The antibody Fv covered a surface of strands and loops on a DUF5655 domain-containing protein from Eubacteriales, where exposed aromatic side chains lay among lysines and glutamates. All structures and changes in binding described here were computed, and none was measured.

Target sequence, possibly one domain of the protein: MMDTNGEIEQYLDKYSDEIREMFMEIRKTVVEAGLDRVEERMWAKLPSYYVNERFVRVIPFKDHINIEASTLVKFANDLTQYKITPKGMLQIYTSQQIPKEILALVFKETFFG

Starting Fv: VH: EVQLQESGPSLVKPSQTLSLTCSVTGDSITNGMWSWIRKFPGNKLEYMGYIDYDGDTYYHPSLKSRISITRDTSKNQHYLQLSSVTTEDTATYYCANLGLDYWGEGTLVTVSA VL: DIVLTQSPATLSVTPGDSVSLSCRASQSVGIALHWYQQKSHESPRLLIKYASYLNSGIPSRFSGSGSGTDFTLSINSVETEDFGMYFCQQERDFPFTFGGGTKLEIK

This is the structural model for those sequences.
């Protein structure tokens, strides 16, 4: 379930239009990968998406978004143009394209793998 | 490469305020969220709190009345203040990012008359 | 607060031995459980993330398993550089908490 009606829009008010558009595109990818079973909830003020105990976080910053998913490292060879932190956070800057196809695979693997 | 380094006094008297600085190099602190952790004698670790990138703070409930975490984005530093210290606050203090991917070297602070 | 209980408190082993360290959570943390190593005079180092994923640069003799409340860190054929403290840490709910640690020491 993804319906937090206005809560996410209000959370995103402090970010640029560019970051908000990126966030909403990634959020849509998360929800689709979770096959409508996704619970959206805030963890430490960070947008988090759960299927049972499995989670993805989508963390906006001023000029980039970090994506936290446990299986990101399995797809590192498909993400060579992006930075992945040691803990497995993918960083996507506003100057970069969102790798939606690879992210969908990452999210499906994280939720159901 | 993101690096963190703690600085501040190694000895503080009871009832005084402990003040530490974390200097961050390799990225702007506005692009991250930053935490303080301490390790007591006897190897107990405590996650003290963090500051998110819009400046809001979150503190361990046991410290809430005495702790302050702040930042100065122009100096690329964030700070810990712990008021009314006692000998029980003797510990090694670490700064880190929120998710604990990157740790400073740590600084021992002894609280003693 | 979620309490993490590590056992045993101390393991005395000979290099080459294989060992398992336990971490038990007072309530489910799903897979939001990480393992750190801290050697004397060093900062903690992330070994295992999300219960079972080996962090980059960590030797493959380290592995992790479990979910929910019961977690295990395994070291296959302990080497001399492995001696030190091992901590589990939950990242499910704030305040984030650490276990009390297991000391791995030479017999």
């Amino acid at each position: 379930m993804m319906d937090t009606n206005g809560e996410i829009e209000q959370y995103l008010d402090k970010y640029s239009d560019e970051i908000r558009e990126m966030f909403m595109e990634i959020r849509k990818t998360v929800v689709e990968a979770g096959l409508d079973r996704v619970e959206e909830r805030m963890w430490a003020k960070l947008p988090s998406y759960y299927v049972n105990e499995r989670f993805v976080r989508v963390i906006p910053f001023k000029d980039h978004i970090n994506i936290e998913a446990s299986t990101l490292v399995k797809f590192a060879n498909d993400l060579t143009q992006y930075k992945i932190t040691p803990k497995g956070m993918l960083q996507i800057y506003t100057s970069q394209q969102i790798p939606k196809e690879i992210l969908a695979l990452v999210f499906k693997e994280t939720f159901f793998g | 490469e993101v690096q963190l380094q703690e600085s501040g006094p190694s000895l503080v008297k009871p009832s005084q305020t402990l003040s530490l600085t974390c200097s961050v190099t390799g990225d702007s602190i506005t692009n991250g969220m930053w935490s303080w952790i301490r390790k007591f004698p006897g190897n107990k670790l405590e996650y003290m709190g963090y500051i998110d990138y819009d400046g809001d703070t979150y503190y361990h409930p046991s410290l809430k009345s005495r702790i302050s975490i702040t930042r100065d984005t122009s100096k690329n530093q964030h700070y810990l203040q712990l008021s009314s210290v006692t000998t029980e606050d003797t510990a090694t203090y670490y700064c880190a990012n929120l998710g604990l991917d990157y740790w400073g070297e740590g600084t021992l602070v002894t609280v003693s008359a | 607060d979620i309490v993490l209980t590590q056992s045993p408190a101390t393991l005395s082993v000979t290099p080459g031995d294989s060992v398992s360290l336990s971490c038990r959570a007072s309530q489910s943390v799903g897979i939001a459980l990480h393992w750190y190593q801290q050697k004397s005079h060093e900062s903690p180092r992330l070994l295992i993330k999300y219960a079972s994923y080996l962090n980059s640069g960590i030797p493959s003799r380290f592995s992790g398993s479990g979910s929910g409340t019961d977690f295990t860190l395994s070291i296959n054929s302990v080497e001399t550089e492995d001696f030190g403290m091992y901590f589990c840490q939950q990242e499910r709910d704030f305040p984030f908490t650490f276990g009390g640690g297991t000391k791995l020491e030479i017999k």

Numbering is sequential along each chain. Binder residues carry HC (heavy chain) or LC (light chain), and residues without a prefix belong to the target. Each mutant was made from and compared with the running best, initially the starting design, which stayed in place unless a mutant outranked it.

LC Y50H, in CDR-L2, was predicted to be damaging. The tyrosine had packed against F55, E68 and S70 and hydrogen-bonded to E68. The mutant could not be placed reliably on the target, but the shorter histidine probably could not span the same surface and reach the carboxylate.

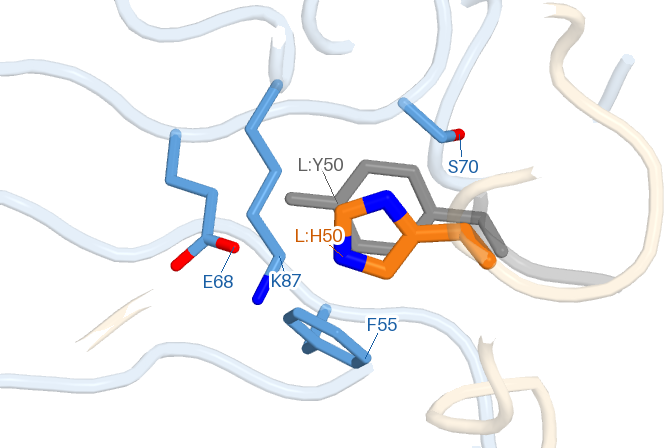
LC Y50H laid onto the earlier design's pose beside F55, E68, S70 and K87, with the old side chain gray, the new one orange and target residues blue. In every panel, a dashed line is a polar contact in that particular model; the discussion ignores those that don't recur across predictions.

HC Y53I, HC Y102H and LC V29H together ranked far lower. HC Y53 had rested on F61 and HC Y102 on P86, while LC V29 only grazed E53. Losing tyrosine rings that suited these nonpolar partners may have been costly, although no dependable complex emerged and the replacements could not be judged separately.

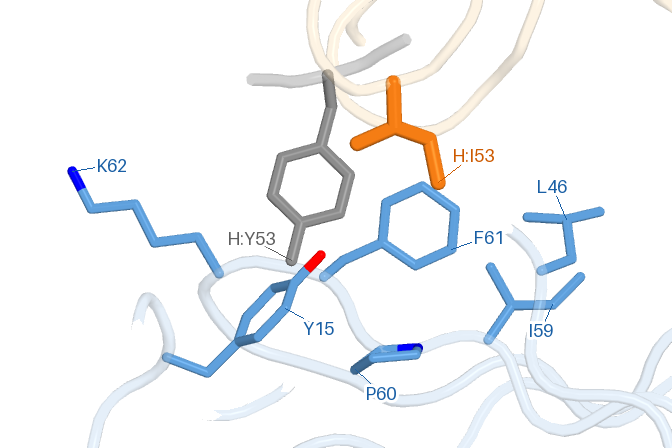
HC Y53I with target Y15, L46, I59, P60, F61 and K62.

With HC D54S and HC L98H, predicted binding was reduced. HC D54 in CDR-H2 had formed a salt bridge with K14, which a neutral serine cannot do, and HC L98 in CDR-H3 had lain at the fringe of L46. The lost charge pair was a plausible cause, but the binding geometry was uncertain and the histidine may also have contributed.

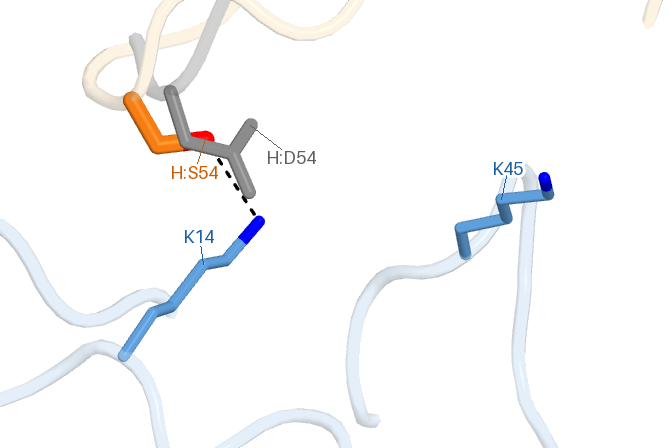
HC D54S with target K14 and K45.

The combination of HC G99Q, HC L100E and LC R92S was expected to enhance affinity and became the running best. In CDR-H3, HC G99 had offered only a backbone hydrogen bond to K87, whereas the glutamine hydrogen-bonded to E68 and packed on M89. HC L100 had made no lasting contact, but the glutamate lay against T85 and M89 and bonded to K87 backbone to backbone. HC L98 also gained a backbone bond to K87.

In CDR-L3, LC S92 kept the arginine's backbone bond to W43, giving up a salt bridge with E53 but removing a positive charge near R41. The contacts of HC M33 with L46 and of LC K49 with the P86 backbone were lost. Closer engagement of CDR-H3 and relief of repulsion could both have helped, and no single replacement could be credited.

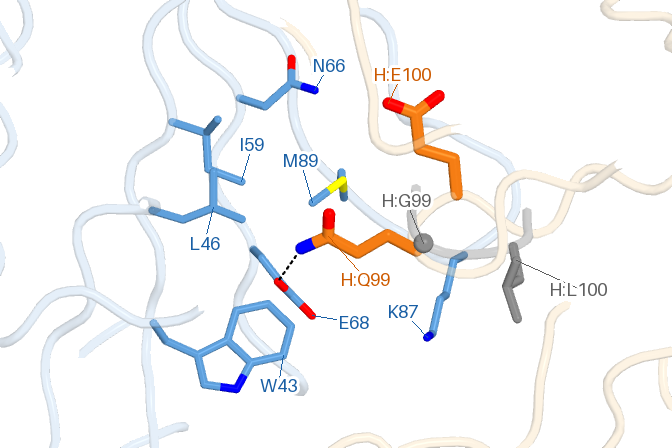
HC G99Q and HC L100E with target W43, L46, I59, N66, E68, K87 and M89.

LC Y53K with LC P95S underperformed badly in silico and gave no trustworthy complex. LC Y53 in CDR-L2 had covered S70 and T71, where a flexible lysine would offer no comparable flat face. LC P95 had no persistent target contact, so any effect of replacing it was probably on the shape of CDR-L3.

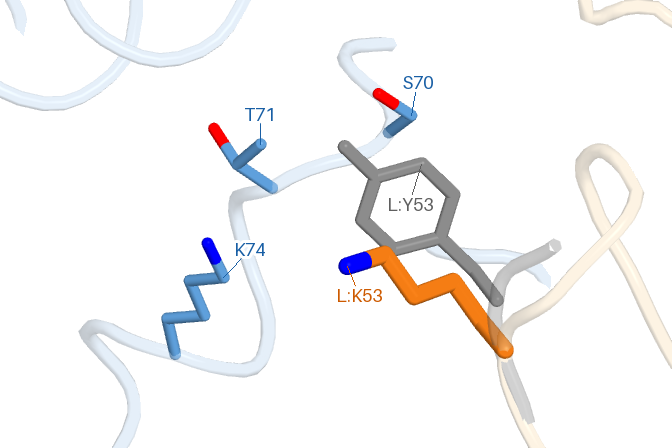
LC Y53K with target S70, T71 and K74.

HC Y53L, HC D56I and LC K49N were jointly expected to reduce affinity. HC Y53 had hydrogen-bonded to Y11 and packed on L46, I59 and F61, of which leucine retained only F61. HC I56 merely brushed K45, the aspartate's former salt-bridge partner. In the framework, LC N49 still touched K87 but lacked the lysine's bond to its backbone. New contacts elsewhere, including LC Y53 with K74, apparently did not offset these losses.

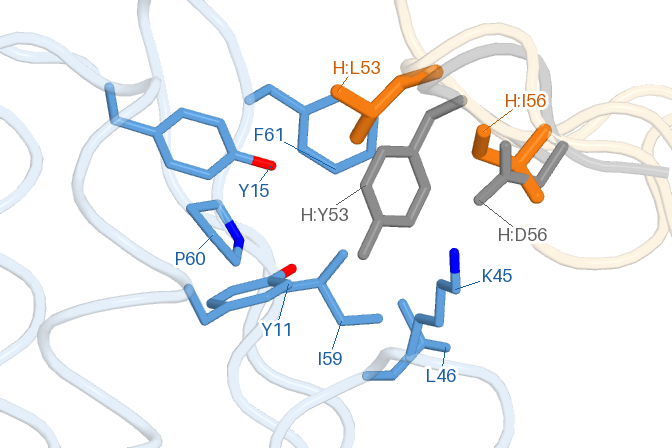
HC Y53L and HC D56I with target Y11, Y15, K45, L46, I59, P60 and F61.

HC Y102Q, at the end of CDR-H3, ranked lower. The tyrosine had packed on P86, and the glutamine found no stable partner. LC K49 regained its bond to the P86 backbone, but hydrogen bonds from HC Q99 to E68 and from LC H34 to K87 disappeared. Aromatic rings pack well against proline, which may explain the preference for tyrosine.

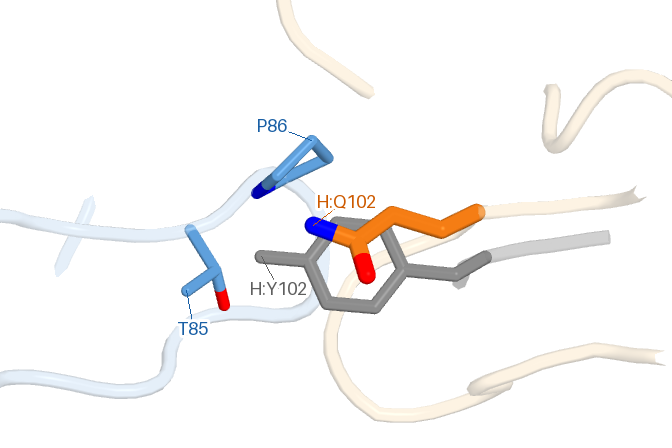
HC Y102Q with target T85 and P86.

After HC N31L and HC L98Q, predicted binding was reduced. In CDR-H1, the asparagine had touched F61 and H64, while leucine reached only F61. HC Q98 lost the backbone bond to K87, and HC Q99 its bond to E68. Since glutamine has the same backbone groups as leucine, the loss suggested a displaced CDR-H3, though either replacement could have caused the decline.

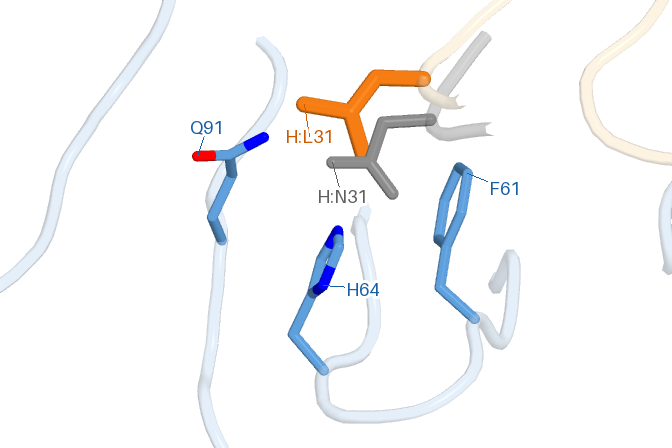
HC N31L with target F61, H64 and Q91.

HC D54S, HC E100W and LC N55Y were predicted to be severely damaging as a set. The serine again removed the charge that paired with K14. Tryptophan put a bulky ring where HC E100 had fitted against T85, K87 and M89, and tyrosine enlarged LC N55, which had only skimmed P86 and K87. Crowding around this target loop was possible, but no reliable placement was found to confirm it.

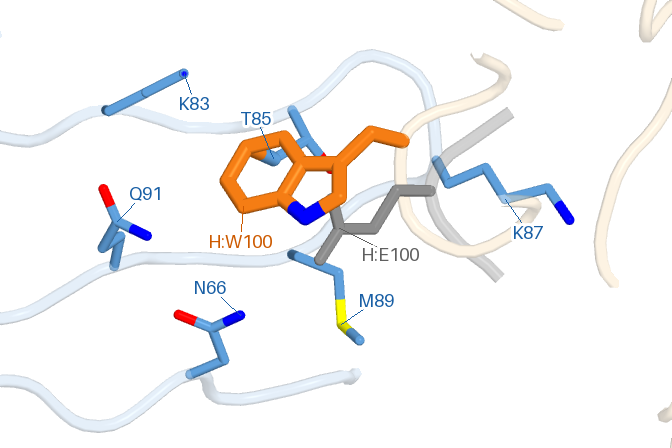
HC E100W with target N66, K83, T85, K87, M89 and Q91.

LC F96R, in CDR-L3, was expected to reduce affinity sharply. Both residues packed on W43, so the contact itself did not explain the result. Arginine probably brought a poorly compensated charge into a site suited to a nonpolar ring. HC Y102 also left P86, and the bonds from HC Q99 to E68 and LC H34 to K87 were lost, despite added heavy-chain packing on L46, K62 and K14.

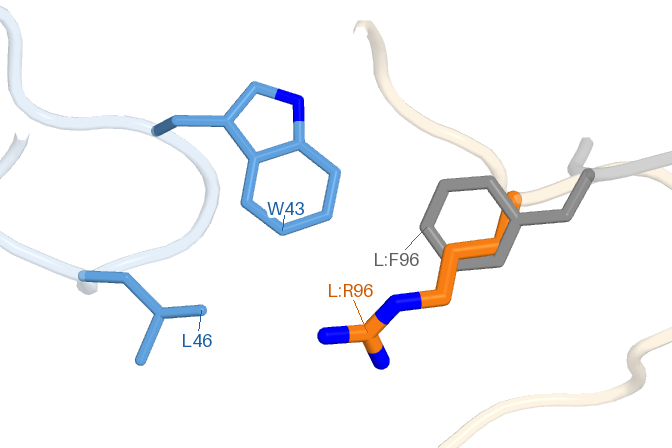
LC F96R with target W43 and L46.

LC Y53Q ranked much lower, and its position on the target was unresolved. Made alone, this replacement showed that the prediction was sensitive to the tyrosine over S70 and T71. As with lysine, a flexible polar chain seemed a poor substitute for the phenolic ring.

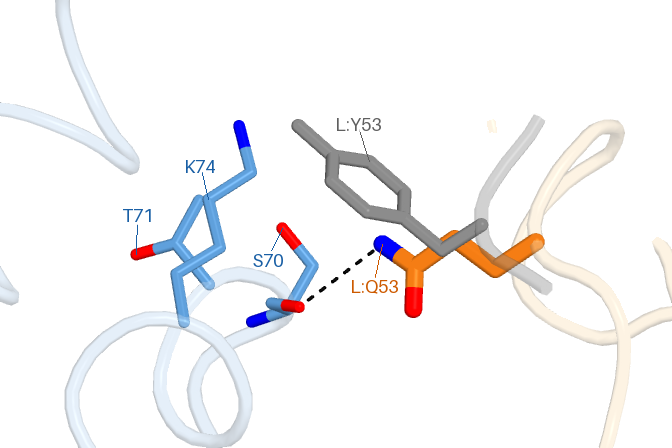
LC Y53Q with target S70, T71 and K74.

Pairing HC M33Y with HC E100G greatly reduced predicted binding. In CDR-H1, the tyrosine packed on L46 and I59 instead of the methionine's partner, W43. Glycine gave up the contacts of HC E100 with T85, M89 and K87, and the backbone bond to K87 from HC L98 passed to HC Q99. A looser CDR-H3 was a reasonable explanation, but the larger ring may have shared responsibility.

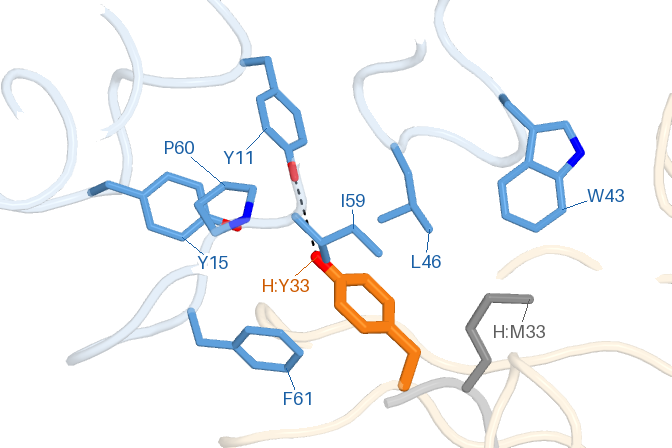
HC M33Y with target Y11, Y15, W43, L46, I59, P60 and F61.

LC P95N underperformed by a wide margin in silico and yielded no credible complex. Target contacts could not account for this, because the proline had none that persisted. Proline restricts the backbone and may have held CDR-L3 in shape for W43, a reading consistent with the earlier serine mutant.

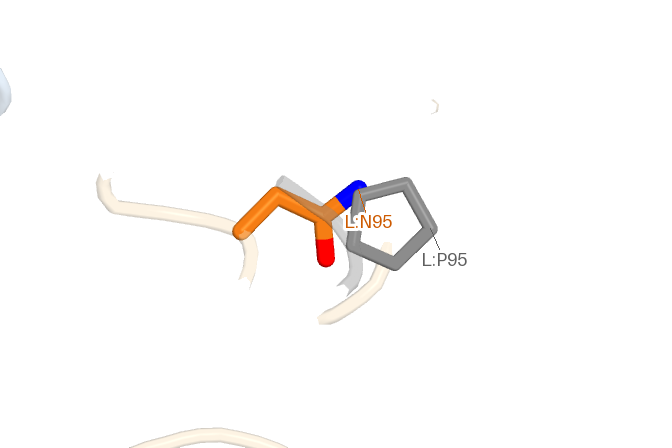
LC P95N, with no target residue close enough to be drawn.

LC F94P was predicted to be advantageous and was carried forward as the running best. Neither residue made steady contact with the target, so the benefit was presumably indirect, perhaps a stiffer CDR-L3. HC Q99 moved onto W43 and away from E68 and M89. Its hydrogen bond to E68, also lost in several lower-ranked mutants, was therefore not essential to a favorable prediction.

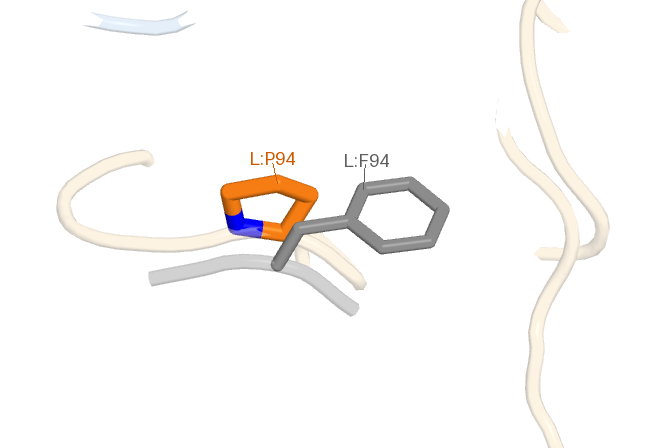
LC F94P, with no target residue near enough to be shown.

LC Y50R together with LC Y53F was predicted to be highly damaging. LC R50 stayed on F55 and S70 but lost the tyrosine's packing and hydrogen bond with E68, despite its complementary charge. LC F53 no longer held S70 and T71, hinting that the hydroxyl mattered as well as the ring, though this replacement was not isolated. LC H34 lost its bond to K87 and LC L46 its packing there, while HC E100 gained a bond to T85.

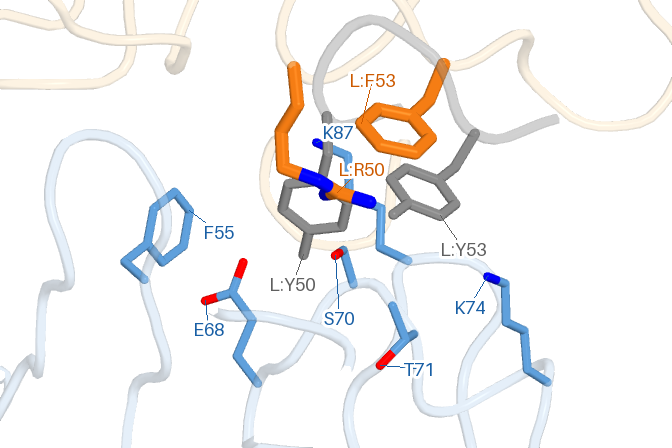
LC Y50R and LC Y53F with target F55, E68, S70, T71, K74 and K87.

HC D52L with LC E91D outperformed the running best in silico and replaced it. HC L52 exchanged a salt bridge with K45 for glancing contact with Y15, L46 and F61. The shorter LC D91 kept the K87 salt bridge and the backbone bond to W43, remained near the like-charged E68, and added packing on W43 and a backbone bond to R57. The Fv shifted, bringing HC Y50 onto A44 and L46 and HC Y53 onto Y15. HC Y53 left L46, HC Q99 left W43, and HC L98 lost its bond to K87. The gain may have come from this reseating, and could not be assigned to either replacement.

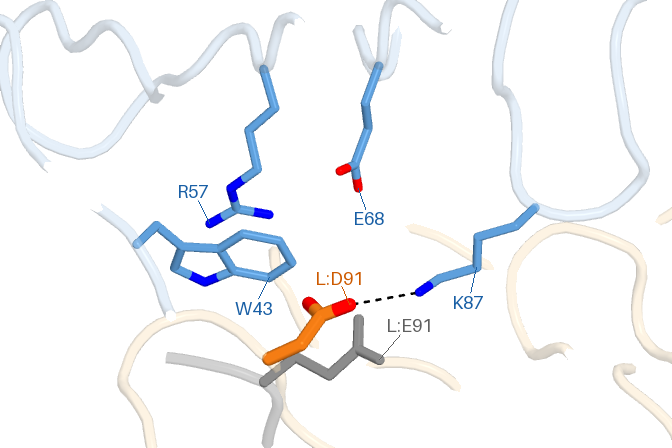
LC E91D with target W43, R57, E68 and K87.

That mutant was the best overall, ranking far higher than the start with a confidently predicted interface. It carried HC D52L, HC G99Q, HC L100E, LC E91D, LC R92S and LC F94P.

Final Fv: VH: EVQLQESGPSLVKPSQTLSLTCSVTGDSITNGMWSWIRKFPGNKLEYMGYILYDGDTYYHPSLKSRISITRDTSKNQHYLQLSSVTTEDTATYYCANLQEDYWGEGTLVTVSA VL: DIVLTQSPATLSVTPGDSVSLSCRASQSVGIALHWYQQKSHESPRLLIKYASYLNSGIPSRFSGSGSGTDFTLSINSVETEDFGMYFCQQDSDPPFTFGGGTKLEIK

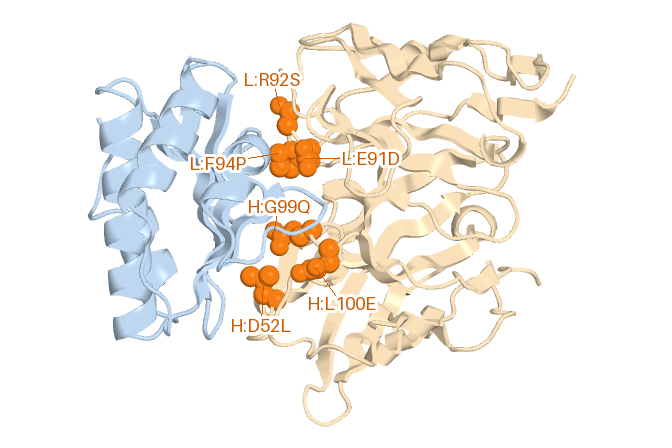
The whole final complex, with the target pale blue, the binder pale orange and side chains that differ from the start as orange spheres.

The predictions favored a binder that enclosed K87 and covered W43. K87 took an acidic partner, LC D91, with packing from LC H34, LC L46 and LC K49. W43 was best served by nonpolar rings, LC F96 and finally LC P94, with backbone bonds from LC D91 and LC S92 and with LC P95 retained. Tyrosines were preferred at LC 50 over F55, E68 and S70, at LC 53 beside S70, and at HC 53 against F61. Tyrosine was also preferred at HC 102, although its P86 contact was absent from the final model. Long polar side chains suited CDR-H3, where HC Q99 finally bonded to N66 and HC E100 paired with K83. K14 was matched by HC D54 and HC D56, whereas a salt bridge to K45 was dispensable.

The predictions argued against replacing those tyrosines, putting arginine at LC 96 or removing LC P95. Less directly, from combined replacements, they disfavored neutralizing HC D54 and placing glycine or tryptophan at HC 100.